Biochemist: The target is an ArsR family transcriptional regulator from Actinomycetes.

Target sequence: MATYQSGDVWGALADGTRRAIVERLAHGPSAVGELARDLPVSRPAVSQHLKVLKSAGLVRDRAAGTRRVYQLDPTGLQALRADLDRFWAQALTGYAQKIDEAKGES

Starting minibinder: SKEAEEILKILKEIYEAASKNYPKLVKNLKKLKEKAKDDPEAVAIIDKLLAGNAFLAKIQEIVDERRNQ

Computed backbone of the complex, before any changes:
């Protein structure tokens, strides 16, 4: 069973360029060169961002002739919702602990 | 501190509703943010939840629109 840490997916989306890439891929599959042209970002930077997004489960790639085509992972929205739910649970726990620490002072 | 306790209670209630109704979820989080405006930690939590839910809604809308063509 793979351990999935909440925030890895949302951490991958902290960067505005990575959010823009995900939005573009929601419209349809794209290769690195197309993404670089559509987002005025260098091809090496786009490639590095795609590695982060793929590791987070948000995108997948496939070979299409001589190039790699990236697309939004069909379950990516479910993964984002699951991570947002985990963030919520962690935030509730952390906020509750701070309240309990304040009570210990009185 | 009792304000913090009430904010935590409401945030838990929003979470436990397991709302799939995005507009209601966003509305409730915005109301809580106004109540919590003097608590920067609570505001930061609420803002991240709002941003995350807004992004998810945007992506889902694009995906849905594409499938309908």
């Amino acid at each position: 069973m793979a351990t999935y840490q909440s925030g890895d997916v949302w951490g991958a989306l902290a960067d505005g360029t990575r959010r823009a890439i995900v939005e573009r891929l929601a419209h349809g599959p794209s290769a690195v060169g197309e993404l670089a042209r559509d987002l005025p970002v260098s091809r090496p930077a786009v490639s590095q961002h795609l590695k982060v997004l793929k590791s987070a489960g948000l995108v997948r790639d496939r070979a299409a002739g001589t190039r790699r085509v990236y697309q939004l992972d069909p379950t990516g929205l479910q993964a984002l919702r699951a991570d947002l739910d985990r963030f919520w649970a962690q935030a509730l726990t952390g906020y509750a602990q701070k309240i309990d620490e304040a009570k210990g002072e009185s | 501190s009792k304000e913090a306790e009430e904010i935590l209670k409401i945030l838990k209630e929003i979470y436990e509703a397991a709302s799939k109704n995005y507009p209601k979820l966003v509305k409730n989080l915005k109301k809580l943010k106004e109540k919590a405006k003097d608590d920067p930690e609570a505001v930061a939590i609420i803002d991240k939840l709002l941003a995350g839910n807004a992004f998810l809604a945007k992506i889902q809308e694009i995906v849905d629109e594409r499938r309908n063509q």

Structural biologist: All the structures and binding effects we discuss are computed, not measured in a laboratory.

Biochemist: What does Lys48Leu/Ile59Phe do to the starting binder, our first template?

Structural biologist: It gives a large predicted loss. In the template's third helix, Lys48 lies against the target's Phe87, and Ile59 fits among the target's Val22, Glu23, Ala26 and Leu77. A phenyl ring may be too bulky there, but the variant cannot be placed reliably, and either substitution could be responsible.

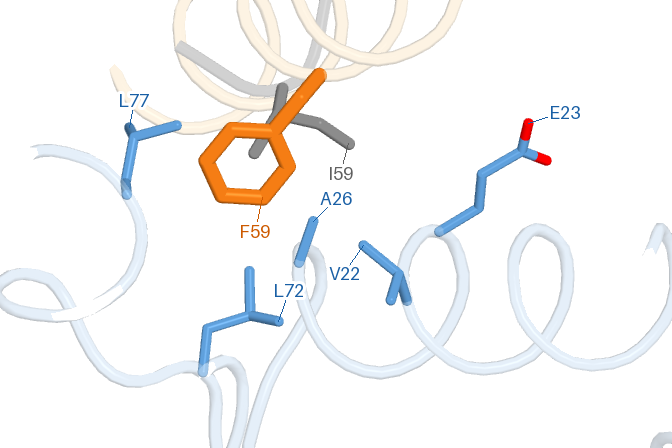
Ile59Phe near the target's Val22, Glu23, Ala26 and Leu77, with the old side chain gray, the new one orange and target residues blue. Here and below, any dashes link polar atoms that lie close in one sampled model; the text counts only contacts that most of the models share.

Biochemist: And Ala4Glu/Lys48Glu?

Structural biologist: That is predicted to destabilize the complex greatly, leaving the binding arrangement uncertain. Ala4, in the binder's first helix, normally touches the target's Ile99. Both substitutions put carboxylates beside hydrophobic target residues, Ile99 and Phe87, which may be costly.

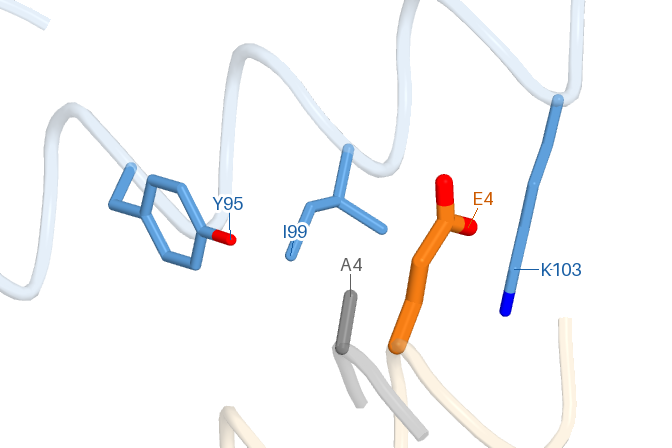
Ala4Glu beside the target's Tyr95, Ile99 and Lys103.

Biochemist: How about Ala4Gly/Ala42Gly/Leu49Lys?

Structural biologist: A large predicted loss, with no dependable model of the complex. The glycines remove methyl groups facing the target's Ile99 and Tyr95 and may loosen the helices. Lysine brings a charge where Leu49, in the third helix, meets the target's Phe87 and Trp88.

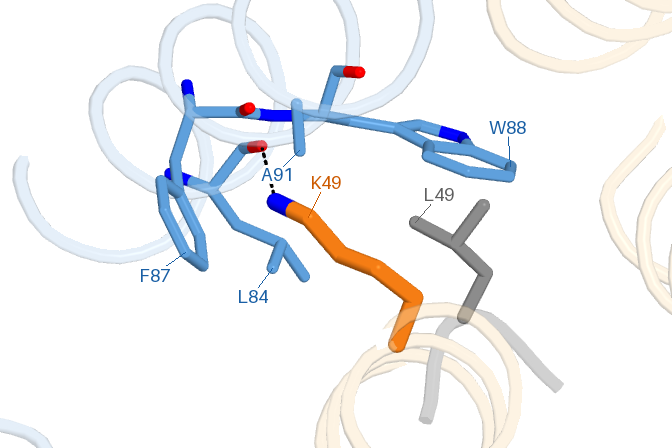
Leu49Lys with the target's Leu84, Phe87, Trp88 and Ala91.

Biochemist: What happens with Ala4Phe/Leu49Trp/Ile62Thr?

Structural biologist: The predicted loss is large, and again the placement is unresolved. The aromatic rings may crowd sites that held smaller side chains, while threonine offers less nonpolar surface than Ile62 to the target's Ala26 and His27.

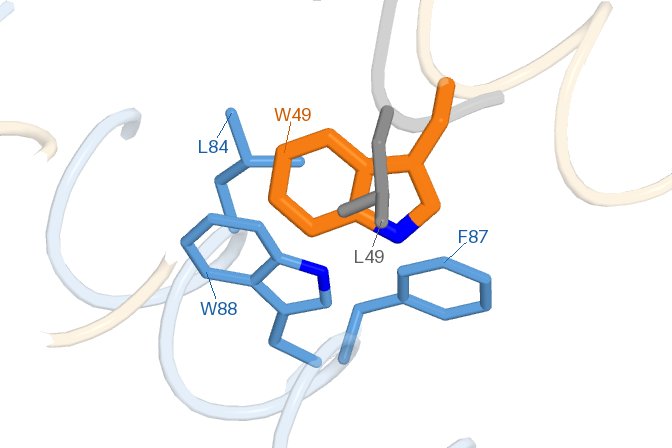
Leu49Trp, overlaid on the template's pose, near the target's Leu84, Phe87 and Trp88.

Biochemist: Next is Asp39Leu/Ile45Leu/Gln60Met.

Structural biologist: This step is predicted to destabilize the complex. The binder's loop residue Asp39 hydrogen-bonds to the target's Tyr95, which leucine cannot do. Ile45 reaches the target's Phe87, Ala91 and Tyr95, but Leu45 keeps only Ala91, suggesting that branching matters. Met60 gives up a marginal contact with the target's Leu77, and the binder's Glu41 loses its salt bridge to Lys98.

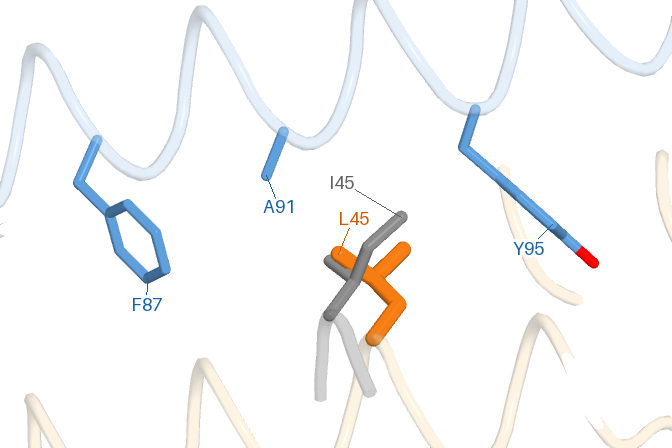
Ile45Leu facing the target's Phe87, Ala91 and Tyr95.

Biochemist: What about Phe55Val/Arg66Lys, both in the third helix?

Structural biologist: A predicted loss. Phe55 spans the target's Trp10, Leu13, Arg19 and Val22, whereas the smaller valine reaches only the last two. Arg66 hydrogen-bonds to the backbone of the target's His27, but Lys66 makes no lasting contact. The salt bridge from the binder's Lys58 to Glu23 also goes. I cannot apportion the effect between the substitutions.

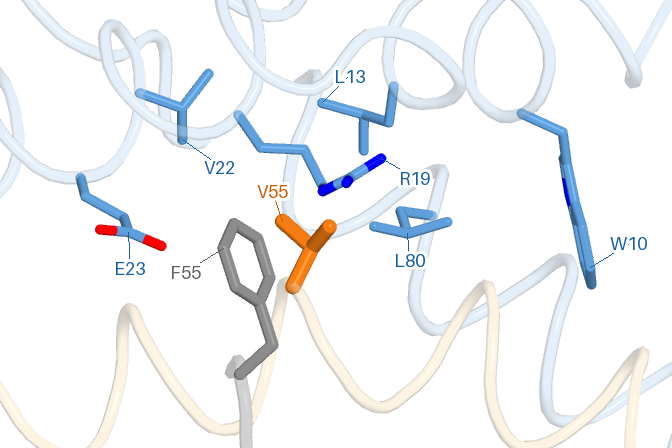
Phe55Val among the target's Trp10, Leu13, Arg19 and Val22.

Biochemist: And Ile59Asn/Gln60Tyr?

Structural biologist: The pair is predicted to destabilize the complex severely, and no trustworthy arrangement emerges. Asparagine puts a polar amide into the mostly nonpolar site of Ile59, and tyrosine adds bulk near the target's Leu77. With the earlier phenylalanine result, this hints that position 59 needs an aliphatic side chain.

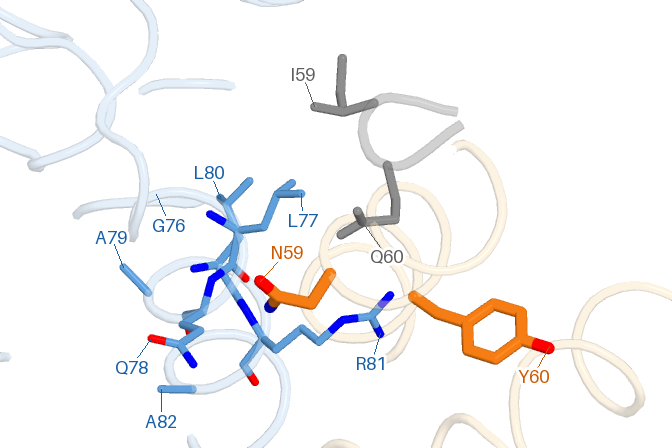
Ile59Asn/Gln60Tyr, overlaid on the template's pose, near the target's Leu77, Leu80 and Arg81.

Biochemist: How does Glu5Ile/Leu49Glu fare?

Structural biologist: It brings a large predicted loss. Isoleucine cannot keep the salt bridge from Glu5, in the first helix, to the target's Lys103, and Glu49 would press a charge against the target's Phe87 and Trp88. Both explanations are inferences, since the docking is uncertain.

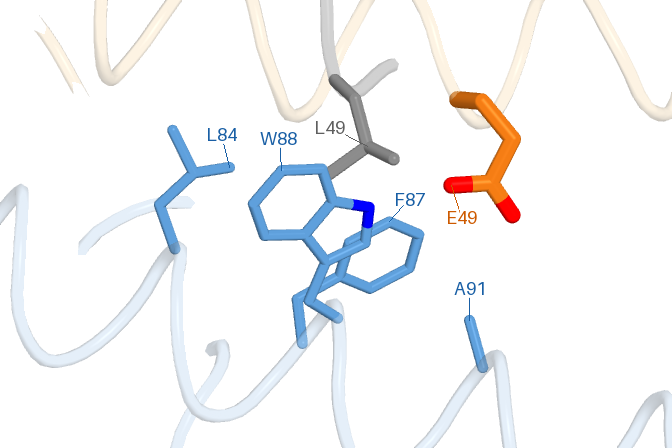
Leu49Glu, overlaid on the template's pose, beside the target's Phe87 and Trp88.

Biochemist: What comes of Tyr15Phe/Phe55Tyr?

Structural biologist: A large predicted loss, although each substitution changes only a hydroxyl. Tyr15, in the first helix, rests against the target's Trp88 and Leu92. The new hydroxyl at 55 might be hard to bury near the target's Trp10 and Leu13, but without a reliable complex the cause is unclear.

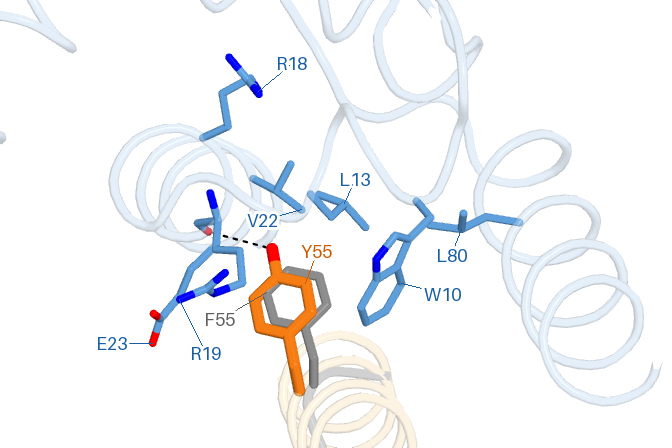
Phe55Tyr with the target's Trp10, Leu13, Arg19 and Val22.

Biochemist: And Asn53Tyr/Gln60Arg?

Structural biologist: This step is predicted to stabilize the complex, and it becomes the template. Asn53, in the third helix, contacts only the target's Leu84. Tyrosine extends to Arg81, Leu84 and Trp88 and hydrogen-bonds to Asp85, so both ring and hydroxyl find partners. The binder's Ser19 adds a backbone hydrogen bond to Arg81. Arg60, like glutamine, only grazes the target's Leu77, making tyrosine the likelier contributor, though it is not tested alone.

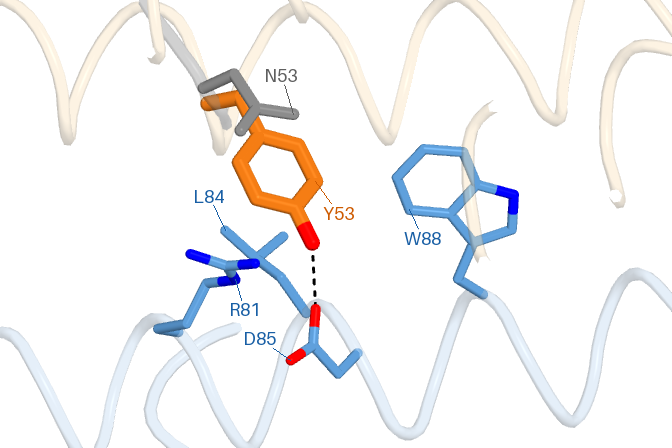
Asn53Tyr among the target's Arg81, Leu84, Asp85 and Trp88.

Biochemist: From that template, what does Ala51Ile/Arg66Lys do?

Structural biologist: It produces a large predicted loss, which the local contacts hardly explain. Position 51, in the third helix, trades a faint contact with the target's Trp10 for one with Arg19, and Lys66 keeps the hydrogen bond to the His27 backbone. Farther away, the binder's Glu5 loses its salt bridge and Ser19 its hydrogen bond.

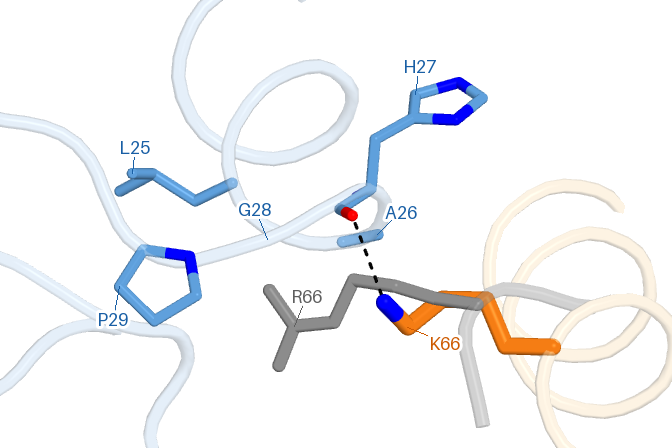
Arg66Lys beside the target's Ala26, His27 and Gly28.

Biochemist: Then Lys12Phe/Leu29Arg?

Structural biologist: That is predicted to destabilize the complex substantially. Lys12 in the first helix touches the target's Leu92, and Leu29 in the second touches Trp88. Neither replacement keeps hold, the binder shifts, and its Leu8 and Ile14 lose contacts too. Arginine may be a poor fit for a hydrophobic site beside that tryptophan.

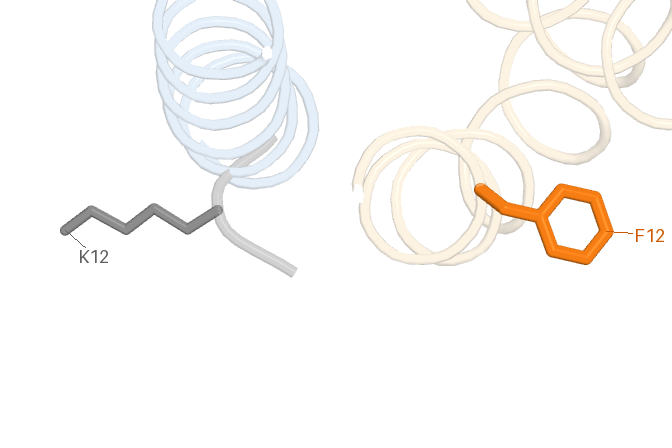
Lys12Phe, with the template overlaid on the variant's pose and no target residue near enough to draw.

Biochemist: What about Glu41Val/Gly52Ile/Val63Gln, all in the third helix?

Structural biologist: A predicted gain, so all three enter the template. Gly52 scarcely reaches the target, whereas isoleucine meets its Leu13, Leu80 and Leu84, plausibly filling a hydrophobic gap. Gln63 stays peripheral, near the target's Leu72. Val41 gives up the salt bridge to Lys98, and the binder's Asp39 loses its hydrogen bond to Tyr95, so neither interaction seems essential.

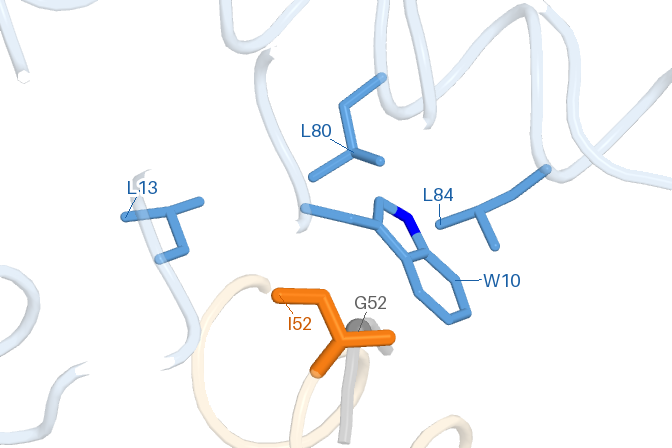
Gly52Ile near the target's Trp10, Leu13, Leu80 and Leu84, with the preceding design overlaid on the variant's pose.

Biochemist: How does Ala51Ile/Phe55Val do in this background?

Structural biologist: It is predicted to stabilize the complex, and both substitutions are kept. Ile51 reaches the target's Trp10, where alanine had no stable contact. Val55 retains the target's Leu13 and Arg19 while releasing Val22 and Glu23, and the binder's Ser19 now hydrogen-bonds to Asp85. Each substitution earlier accompanied Arg66Lys in a predicted loss. That lysine may have been the problem, or the isoleucines at 51 and 52 may now compensate for the missing ring.

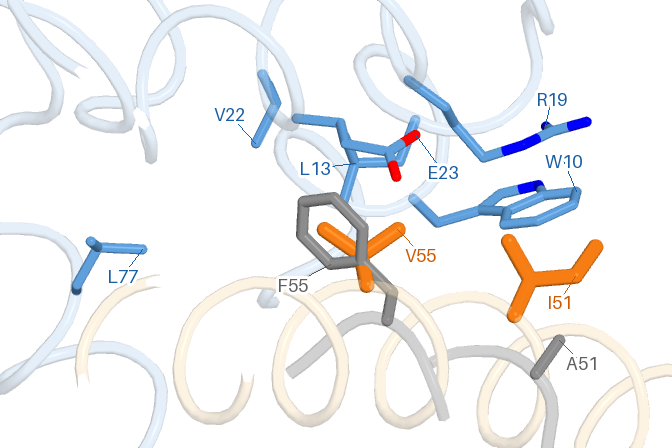
Ala51Ile/Phe55Val with the target's Trp10, Leu13, Arg19 and Val22.

Biochemist: And Ala18Val/Leu49Asp?

Structural biologist: The result is a large predicted loss, with no credible placement. Ala18, in a binder loop, only brushes the target's Asp85, while Leu49 lies against Trp88. Lysine, tryptophan, glutamate and aspartate at 49 all accompany large predicted losses, suggesting that both size and hydrophobicity matter, though other substitutions are always present.

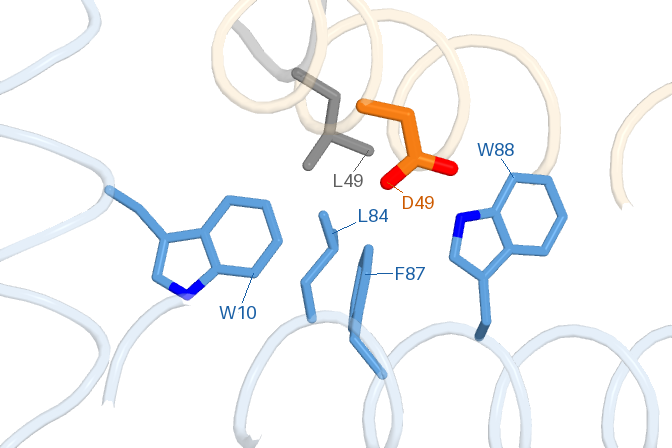
Leu49Asp near the target's Leu84, Phe87 and Trp88.

Biochemist: What does Ala4Arg/Leu8Trp do in the first helix?

Structural biologist: It is predicted to destabilize the complex considerably. Arg4 keeps alanine's contacts with the target's Tyr95 and Ile99. Trp8 keeps leucine's with Tyr95, Ala96 and Ile99, and adds Leu92, including a hydrogen bond to its backbone. However, the binder's Leu11 and Lys12 both lose Leu92, so the larger ring may displace its neighbors.

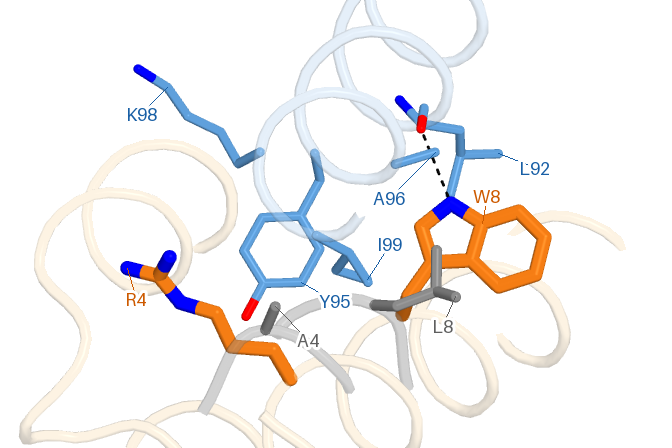
Ala4Arg/Leu8Trp along the target's Leu92, Tyr95, Ala96 and Ile99.

Biochemist: And Leu8Met/Val55Ile/Arg60Lys?

Structural biologist: A predicted loss. Met8 also reaches the target's Leu92, and the binder's Leu11 again loses Leu92 and Tyr95. Ile55 moves from the target's Leu13 and Arg19 to Val22 and Glu23. Lys60 makes no persistent contact, so Arg60's potentially repulsive approach to the target's Arg81 is gone, but any benefit is outweighed.

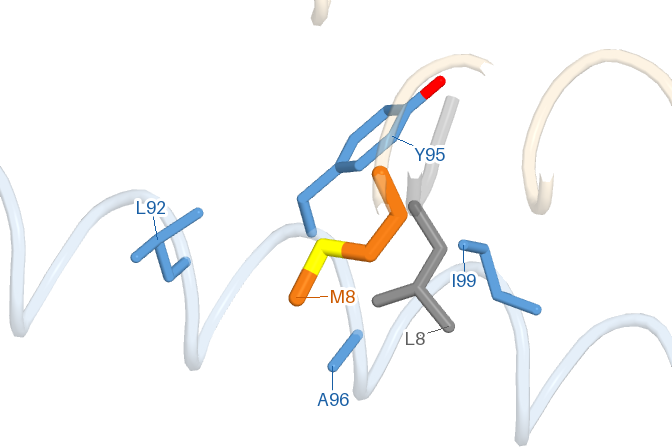
Leu8Met beside the target's Leu92, Tyr95, Ala96 and Ile99.

Biochemist: Which design comes out best overall?

Structural biologist: The template carrying Glu41Val/Ala51Ile/Gly52Ile/Asn53Tyr/Phe55Val/Gln60Arg/Val63Gln. It shows a large predicted gain over the start, with a confidently modelled interface.

Final sequence: SKEAEEILKILKEIYEAASKNYPKLVKNLKKLKEKAKDDPVAVAIIDKLLIIYAVLAKIREIQDERRNQ

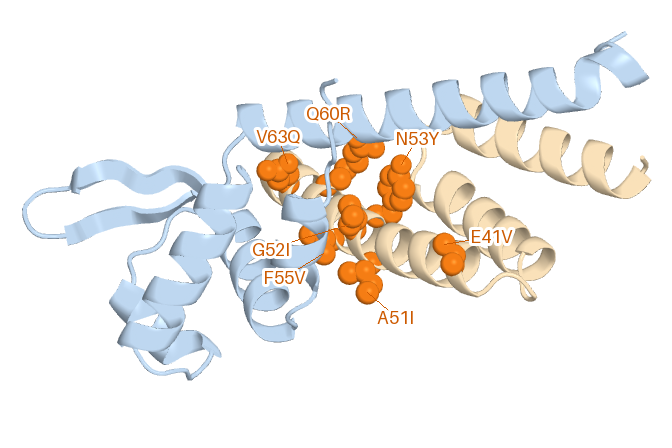
The final complex, with the target pale blue, the binder pale orange and side chains that differ from the start as orange spheres.

Biochemist: So what does this target want from a binder?

Structural biologist: The predictions favor closely fitted hydrophobic side chains on two surfaces. On one, the binder's Ala4, Leu8, Leu11 and Tyr15 follow the target helix from Trp88 to Ile99, with Ile14, Leu29, Leu32 and Leu49 also gathered around Trp88. On the other, branched aliphatic residues do well: the binder's Ile51 and Ile52 finish against Trp10, Val55 against Leu13 and Arg19, Ile59 against Val22, Ala26 and Leu72, and Ile62 against Ala26 and His27. Between them, position 53 suits a tyrosine, which in the final model touches the target's Leu84 and hydrogen-bonds to Trp88.

They also favor keeping polar partners: the binder's Glu5 for Lys103, Ser19 for Asp85 and Arg66 for the His27 backbone. They argue against charge at binder positions 29 and 49, extra bulk at 4, 8, 49 and 59, a polar residue at 59 and lysine at 66. Since every step combines substitutions, these preferences remain inferences, and one that accompanies a predicted loss may still suit different neighbors.